Redesigning an antibody Fv against a Bacteroidota RNA-binding protein

The target is an RNA-binding protein from Bacteroidota, possibly a single domain of it: MYYYVLSDSVIVTMNILVSNLSANIIADDLVTLFSVYGSVSFAAIVRDKKSGRSKGRAFLEMPHDAQGEQAILALNHSLLDGMEMLVQEIIYKPGEFNN
The starting binder is an antibody Fv, heavy chain then light: VH: QVHLQQSGAELMKPGASVKISCKATGYTFTDFAMEWVKQRPGHGLEWLGEIDPYDGDAHYNEKFKGKATFTTDTSSNTAYMQLSSLTSEDSAVYYCSREFGKGLTDYWGQGTSVTVSS VL: DIVMTQATPSIPVTPGESVSISCRSNKSLPEGPEYRGVYWFLQRPGQSPRLLIFRNSKRASGVPDRFSGSGSGTAFTLRISRVEAADVGIYFCLQDVSEEPTFGAGTKLELK

In silico complex, binder last:
């Protein structure tokens, strides 16, 4: 049983969009929050290119999709800094490699 | 499934303007920036810039500022790039590509050939 | 401006061989989780570019593990083990650590 631990050539990365964020939230706040549910390998706040002001959106990557599913379930529609944070999976399916 | 469908090839005269479309399907158009890339034989690939459909915020490569103009129509999920004052240097294949929070990305349109000749 | 140089314009290969493609920047590129880093794309004949590697070394979804990226600072490498006929095409590196991403000129992989 233990010999096929699926050590996992089958790490299925989950990509996450977070929206309706307070302008005060920075990427490290989201890393801290999502790390309760698992590993976070990328986080970035969407910012206005001229002013640097937060647009209230962020992208995250969690290398283990089951942990990402738990994060979405727990955090979607939750309050963060007084605003209802929205959390959803981003669909990512690139085309067949050998065509 | 995510798909970016670009408008067809254009044969243009010097001094004219052309507008290329990139229609997005299979995802929420306003969630991701759209990027534009130019490809000429012998010159490789050049990043032209990007536009965020969420608010219309655009960032241009300095070399193409004034040459290229990006817009979006969120009601039709379509990004546009206009090239003005065309010269032979603008003859190229132009691609749209969806940005993915992680930078220049995984989905590209099929390319639009622009040929400028007198 | 950050200039990405692919010094080798073409590499002939036999299927089954391993090959490395080099890309160098004129400036040391910053590292860290906040930076997007170096990307590698494959453009097969008649096709749009497609992503192989992002953030220096991470394989994009669906890319076989015979493709690997490495490097830091000014030197970056794409390695292809056990080259297949479908790997023929032009390989581009890209830096996306500055306000204006820049591509290398490309390295064509072709069968002998």
């Amino acid at each position: 049983m233990y010999y096929y631990v699926l050590s996992d050539s089958v790490i299925v990365t989950m990509n996450i969009l977070v929206s309706n964020l307070s302008a005060n939230i920075i990427a490290d706040d989201l890393v801290t929050l999502f790390s309760v549910y698992g590993s976070v390998s990328f986080a970035a706040i969407v910012r206005d290119k001229k002013s640097g002001r937060s647009k209230g959106r962020a992208f995250l990557e969690m290398p283990h999709d089951a942990q990402g599913e738990q994060a979405i379930l727990a955090l979607n529609h939750s309050l963060l800094d007084g605003m209802e944070m929205l959390v959803q999976e981003i669909i990512y399916k690139p085309g067949e490699f050998n065509n | 499934q995510v798909h970016l469908q670009q408008s067809g090839a254009e044969l243009m005269k010097p001094g004219a303007s052309v507008k290329i479309s990139c229609k997005a399907t299979g995802y929420t158009f306003t969630d991701f920036a759209m990027e534009w890339v130019k490809q000429r034989p012998g010159h490789g690939l050049e990043w032209l810039g990007e536009i965020d459909p969420y608010d219309g915020d655009a960032h241009y490569n300095e070399k193409f500022k004034g040459k290229a103009t990006f817009t979006t129509d969120t009601s039709s999920n379509t990004a546009y790039m206009q090239l003005s004052s065309l010269t032979s240097e603008d003859s190229a294949v132009y691609y749209c590509s969806r940005e993915f929070g992680k930078g220049l990305t995984d989905y590209w349109g099929q390319g639009t050939s622009v040929t400028v000749s007198s | 401006d950050i200039v990405m140089t692919q010094a080798t314009p073409s590499i002939p290969v036999t299927p089954g061989e391993s090959v490395s493609i080099s890309c160098r920047s004129n400036k040391s590129l910053p590292e860290g989780p906040e930076y997007r880093g170096v990307y590698w794309f494959l453009q097969r004949p008649g096709q749009s570019p497609r992503l192989l590697i992002f953030r220096n070394s991470k394989r994009a979804s669906g890319v076989p593990d015979r493709f690997s990226g490495s490097g830091s600072g000014t030197a970056f490498t794409l390695r292809i083990s056990r080259v297949e006929a479908a790997d023929v095409g032009i390989y581009f590196c890209l830096q996306d650590v500055s306000e204006e991403p820049t591509f290398g000129a490309g390295t064509k992989l072709e069968l002998k």

Residues are numbered sequentially along each chain shown. Binder residues are always labelled heavy or light. The site on the target combines three surfaces. Strand residues N15, L17, F42, F59 and E61 form a largely nonpolar face with an acid at its edge. The loop residues K49, K50 and K55, with R57 on a neighbouring strand, make a basic patch. The tail from I90 to N99 carries Y92 and F97.

In the starting model, heavy F32 packed on F59 and I90, while heavy D52, D55 and D57 formed salt bridges in the basic patch. Heavy Y107 packed on Y92, K93 and P94, and light-chain framework residues R50, L52, V63, P64 and F67 surrounded F97. All structures and binding outcomes here are computer estimates drawn from predicted interfaces; nothing has been measured. Each trial altered the working design, and its replacements were carried forward only if the prediction improved.

Trial 1. Checked heavy F32->S with light S61->N in silico; looks like a large binder downgrade. Heavy F32, in CDR-H1, had packed on the target's F59 and I90, and light S61, in CDR-L2, on Y92 and P94. The variant's model was too uncertain for its new contacts to be read. Serine's small, polar side chain probably could not replace the phenylalanine ring against F59 and I90.

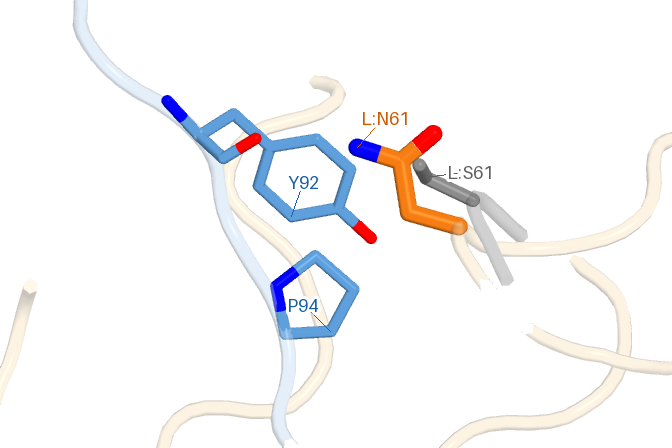
Light S61->N, with the variant laid onto the earlier design's pose, near target residues Y92 and P94; old side chain gray, new one orange, target residues blue. Here and below, any dashes link polar atoms that lie close in one sampled model; some don't hold up in repeat predictions, and the text doesn't count them.

Trial 2. In the heavy F32->G, heavy Y107->R variant, the predicted interaction with the target was weakened. Glycine at 32 made no steady contact. Heavy Y107, in CDR-H3, had packed on the target's Y92, K93 and P94 and hydrogen-bonded to the backbone of K93; the arginine made only a faint contact with G95. Both positions lost an aromatic ring, which likely contributed, and arginine adds positive charge beside K93.

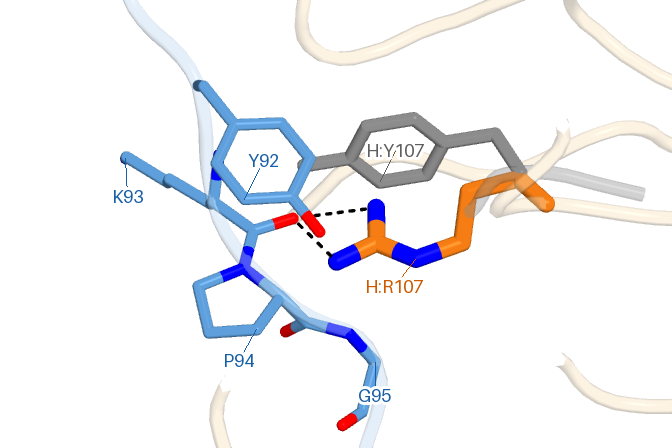
Heavy Y107->R, with target residues Y92, K93, P94 and G95.

Trial 3. Should heavy G103->L and light P33->E be adopted together, the target is predicted to be held more tightly. Heavy G103, in CDR-H3, had no steady target contact, whereas leucine packed on the target's F42 and F59. Light P33, in CDR-L1, had made only slight contact with F42, and glutamate made none that lasted. Light Y35 also gained packing on F42 and A44. The added nonpolar surface at heavy 103 is a plausible reason for the gain, though the pair was not separated. Both replacements entered the working design.

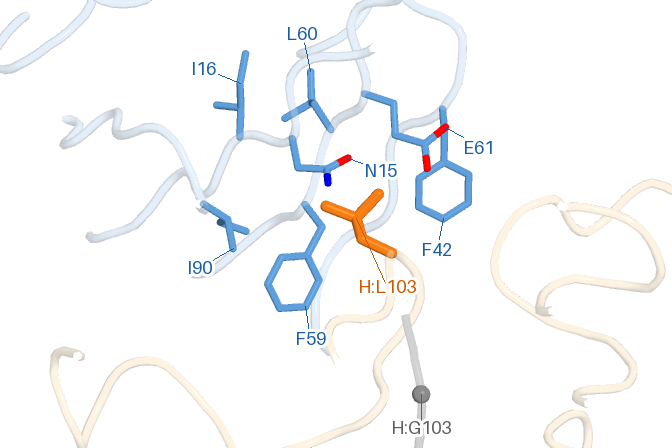
Heavy G103->L, with the old binder laid onto the new pose, near target residues N15, I16, F42, F59, L60, E61 and I90.

Trial 4. It seems that the heavy Y107->N, light D96->S variant would bind the target less strongly than the working design. Asparagine lost the packing of heavy Y107 on the target's Y92 and K93, along with the hydrogen bond to K93's backbone. Light D96, in CDR-L3, had only brushed K49, and serine made no steady contact. Asparagine is polar but lacks an aromatic ring, which may be why it could not stand in for tyrosine.

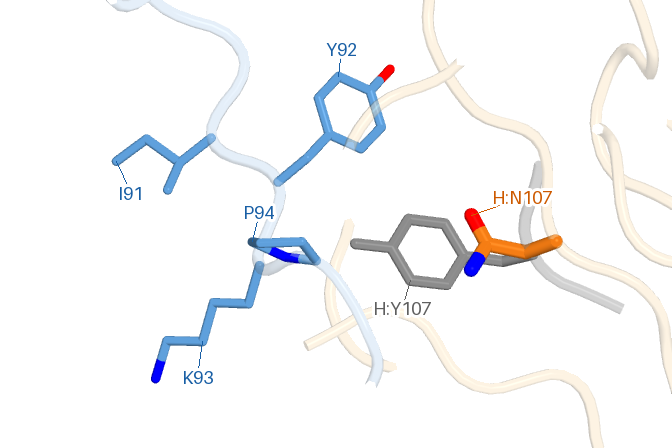
Heavy Y107->N, with target residues I91, Y92, K93 and P94.

Trial 5. Under light Y35->N with light P101->F, predicted affinity for the target goes up. Light Y35, in CDR-L1, had packed on the target's F42 and A44, and asparagine gave that up. Light P101, in CDR-L3, had touched K49 only faintly, and phenylalanine made no steady contact. Heavy K102 gained packing on F59, but the contacts do not really explain the improvement. Both replacements were kept.

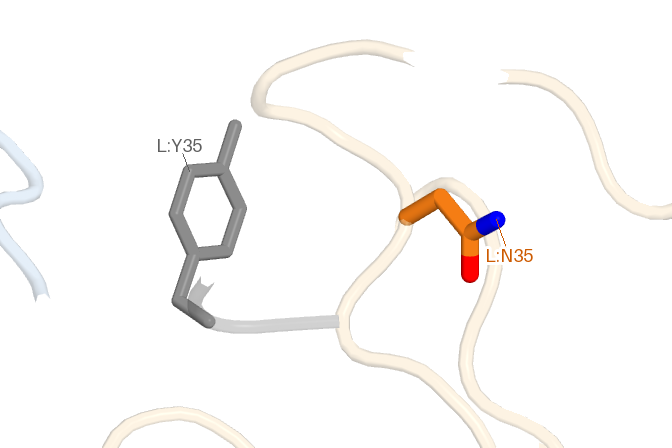
Light Y35->N, with the old binder laid onto the new pose; no target residue lies close enough to be drawn.

Trial 6. It is through heavy D57->K and heavy Y107->I that the binder is modified, and its predicted affinity for the target falls. Heavy D57, in CDR-H2, sat near the like-charged D48 but also formed a salt bridge with the target's K55. Lysine kept only a faint contact with D48. Isoleucine lost tyrosine's hydrogen bond to K93 and nearly all its packing on Y92. A positive charge at heavy 57 probably suits this basic patch poorly.

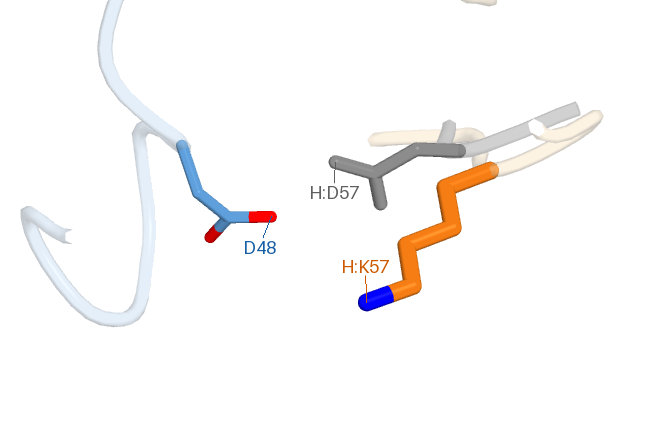
Heavy D57->K, with the old binder laid onto the new pose, near target residue D48.

Trial 7. Checked heavy D52->N with light F54->Y in silico; looks like a large binder downgrade. Heavy D52, in CDR-H2, had formed a salt bridge with the target's K55, while light F54, in the framework, had only grazed E61. The new pose could not be trusted in detail. Asparagine has no charge with which to keep the salt bridge, a likely part of the loss.

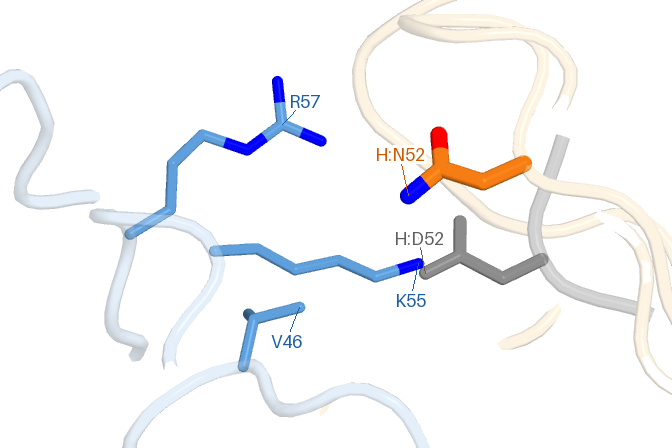
Heavy D52->N, with target residues V46, K55 and R57.

Trial 8. In the heavy F32->Y, heavy D52->F, heavy D55->W variant, the predicted interaction with the target was greatly weakened. Heavy D52 and D55 had both formed salt bridges with the target's K55, and heavy F32 had packed on F59 and I90. No reliable set of new contacts emerged. Exchanging two acids for uncharged aromatics beside a lysine probably hurt; the effect of the tyrosine cannot be separated.

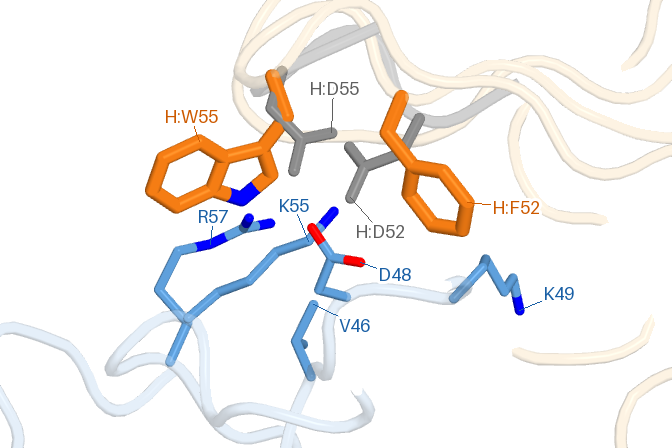
Heavy D55->W and heavy D52->F, with the variant laid onto the earlier design's pose, near target residues V46, D48, K49, K55 and R57.

Trial 9. Should light R36->Y, R55->G and E99->M be adopted, the target is predicted to be held much more weakly. Light R55, in CDR-L2, had packed on the target's F42 and formed a salt bridge with E61; glycine did neither. Light R36 gave up slight contacts with F42 and A44, while methionine at light 99 gained packing on K50. Losing the charge opposite E61 may have outweighed that gain.

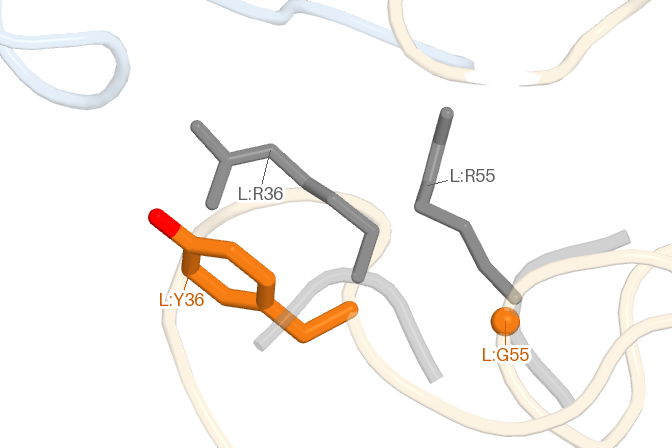
Light R55->G and light R36->Y, with the old binder laid onto the new pose; no target residue lies close enough to be drawn.

Trial 10. It seems that the heavy F32->R, light R55->T variant would bind the target far less strongly than the working design. The replacements affected heavy F32's packing on the target's F59 and I90, and light R55's contacts with F42 and E61. The prediction left the new arrangement unresolved. A charged side chain is probably a poor match for F59 and I90, and threonine cannot form a salt bridge with E61.

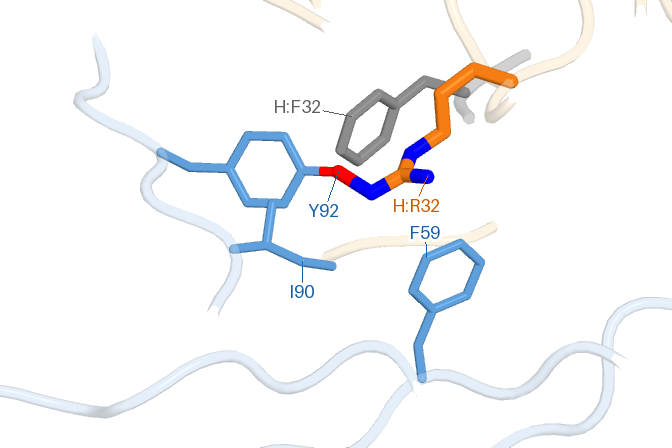
Heavy F32->R, with target residues F59, I90 and Y92.

Trial 11. Under heavy F32->W with light K58->R, predicted affinity for the target goes down sharply. Tryptophan still packed on the target's F59 but lost I90. Light R58, in CDR-L2, gained a salt bridge with E61, yet heavy D57 lost its own with K55 and heavy K102 lost its packing on F42 and F59. Tryptophan's greater bulk may fit less well here, though the pair leaves that unsettled.

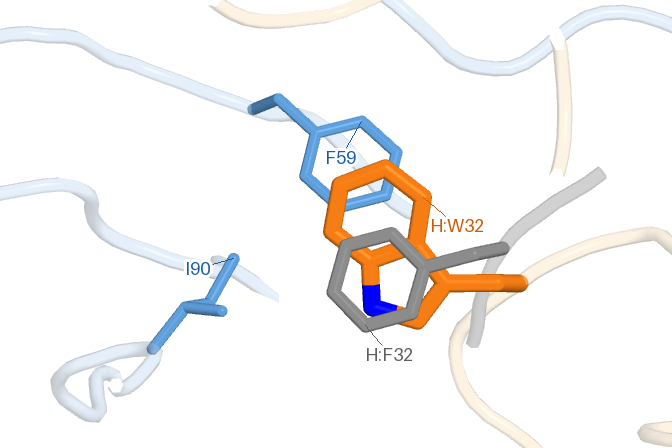
Heavy F32->W, with target residues F59 and I90.

Trial 12. It is through heavy E99->D, K102->F and L104->I that the binder is modified, and its predicted affinity for the target falls steeply. All three lie in CDR-H3. Heavy K102 had packed on the target's F42 and F59; phenylalanine packed on A44, I45 and V46 instead, and the whole pose shifted. Heavy E99 and L104 lost only slight contacts. Light R55 also lost its salt bridge with E61. The large new ring may have favored the shift, but the trio hides its share.

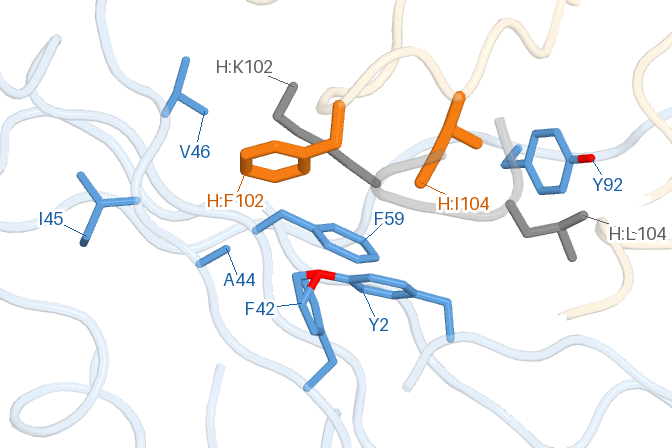
Heavy K102->F and heavy L104->I, with target residues Y2, F42, A44, I45, V46, F59 and Y92.

Trial 13. Checked heavy F32->K with heavy D106->R in silico; looks like a large binder downgrade. Heavy F32 had packed on the target's F59 and I90, and heavy D106, in CDR-H3, had hydrogen-bonded to Y92 through both backbone and side chain. The variant was not placed with enough confidence to show what replaced them. Lysine's charge probably suits the nonpolar contact at F59 and I90 badly.

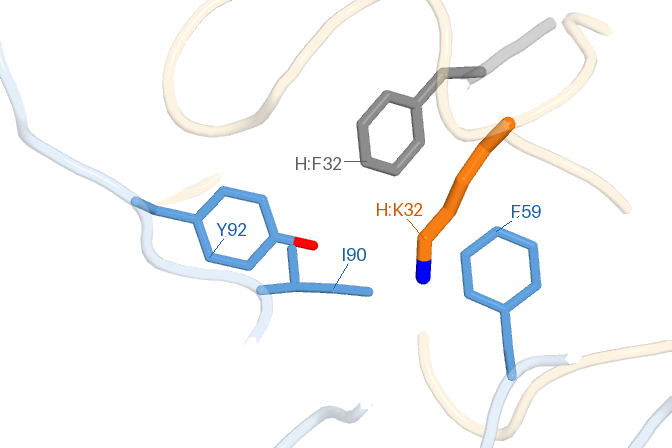
Heavy F32->K, with target residues F59, I90 and Y92.

Trial 14. In the heavy L103->W, heavy Y107->R variant, the predicted interaction with the target was greatly weakened. Heavy L103 had packed on the target's N15, F42, F59 and E61; tryptophan kept only F59. Arginine at 107 again lost the contacts with Y92 and K93. New light-chain contacts with K49 did not compensate. Tryptophan may be too bulky for the space leucine filled.

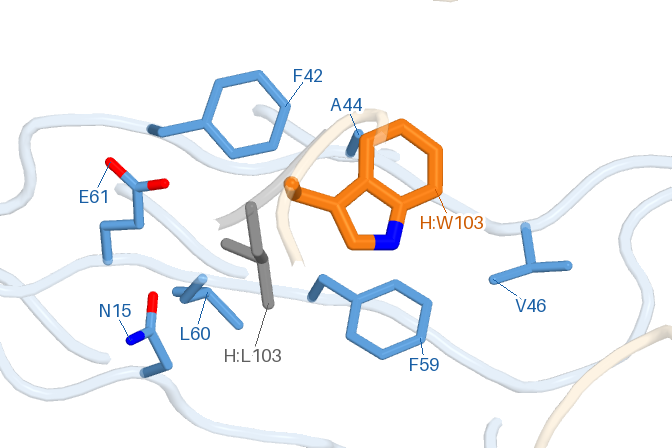
Heavy L103->W, with target residues N15, F42, A44, V46, F59, L60 and E61.

Trial 15. Should heavy L104->Y and light R55->S be adopted, the target is predicted to be held much more weakly. Tyrosine gained packing on the target's N15 and E61 and a hydrogen bond to N15, where leucine had only skimmed Y92. Serine, however, lost light R55's packing on F42 and salt bridge with E61, and heavy Y107 lost its hydrogen bond to K93. The missing positive charge at light 55 probably mattered.

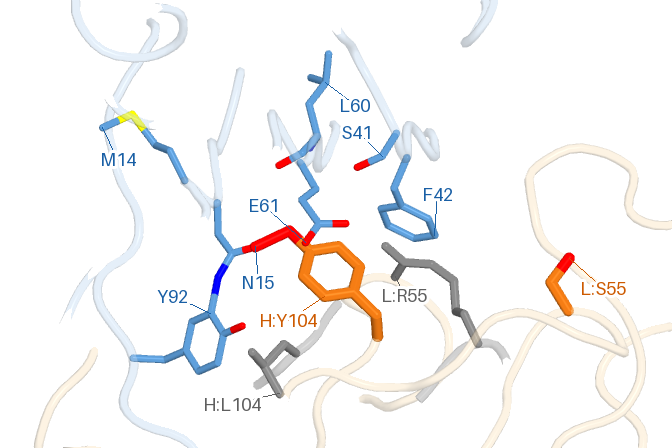
Heavy L104->Y and light R55->S, with target residues M14, N15, S41, F42, L60, E61 and Y92.

Trial 16. It seems that the heavy Y54->F, light R55->N variant would bind the target far less strongly than the working design. Heavy Y54, in CDR-H2, had packed on the target's K55 and R57, and phenylalanine made no steady contact. Asparagine lost light R55's contacts with F42 and E61. Being uncharged, it could not restore the salt bridge, which likely explains part of the drop.

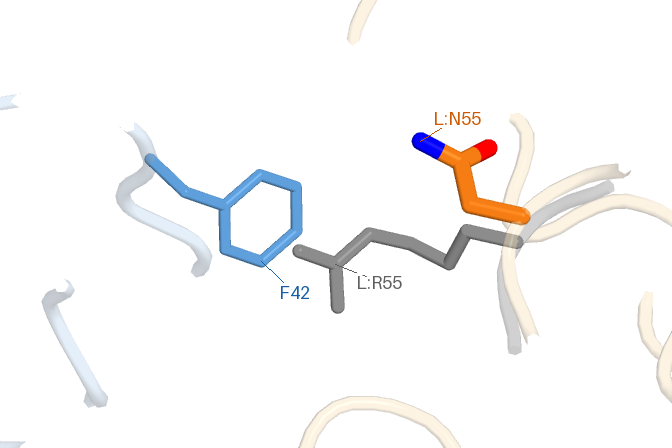
Light R55->N, with the old binder laid onto the new pose, near target residue F42.

Trial 17. Under heavy A33->Y, K102->P and D106->S, predicted affinity for the target goes up by a large margin. Heavy A33, in CDR-H1, had no steady contact; tyrosine packed on the target's V46 and K55. Proline kept lysine's packing on F42 and F59, while serine gave up the hydrogen bonds to Y92. Heavy T105 gained packing on F59, and heavy H59 on K50. The tyrosine's added contact surface may have helped, but the three were not tested apart. All were carried forward.

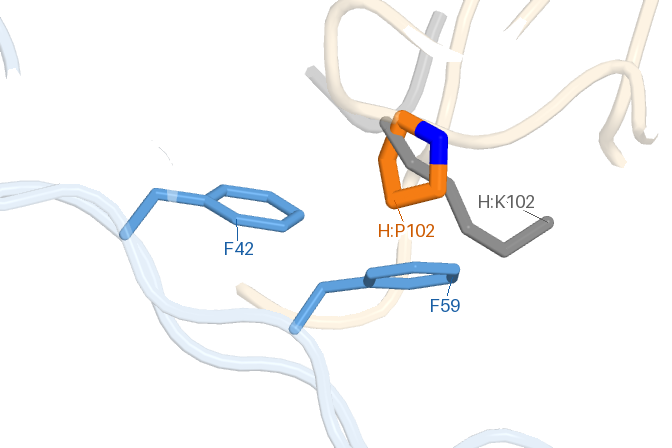
Heavy K102->P, with target residues F42 and F59.

The best design overall was the one from trial 17, predicted to bind far better than the start. It combines heavy A33->Y, K102->P, G103->L and D106->S with light P33->E, Y35->N and P101->F: VH: QVHLQQSGAELMKPGASVKISCKATGYTFTDFYMEWVKQRPGHGLEWLGEIDPYDGDAHYNEKFKGKATFTTDTSSNTAYMQLSSLTSEDSAVYYCSREFGPLLTSYWGQGTSVTVSS VL: DIVMTQATPSIPVTPGESVSISCRSNKSLPEGEENRGVYWFLQRPGQSPRLLIFRNSKRASGVPDRFSGSGSGTAFTLRISRVEAADVGIYFCLQDVSEEFTFGAGTKLELK

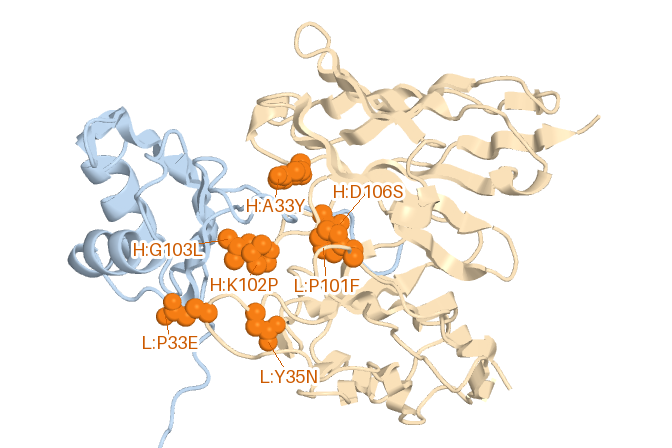
The whole final complex, target pale blue and binder pale orange, with the side chains that differ from the start shown as orange spheres.

What the predictions favor is a binder that matches each surface of this target in kind. Against F59 and I90, they favor phenylalanine at heavy 32: serine, glycine, tyrosine, arginine, tryptophan and lysine all appeared in weaker variants, though always beside other replacements. Nearby, leucine at heavy 103 and proline at heavy 102 supply nonpolar contact with F42 and F59. Bulky aromatics at either position came with losses, so greasiness alone is not enough.

The basic patch around K55 and R57 calls for acids at heavy 52, 55 and 57, and replacing them with neutral or positive side chains is best avoided. Tyrosine at heavy 33 appears to complement them. Light 55 favors arginine, which can reach both F42 and E61; glycine, threonine, serine and asparagine all accompanied large predicted losses.

Along the tail, tyrosine at heavy 107 should stay, since arginine, asparagine and isoleucine each lost its packing and its hydrogen bond to K93. The light-chain framework around F97 (R50, L52, V63, P64 and F67) also carries much of the modelled interface, but it was never altered, so its importance is inferred from contacts alone. Because every trial combined replacements, these preferences remain provisional until single changes, and real binding, are tested.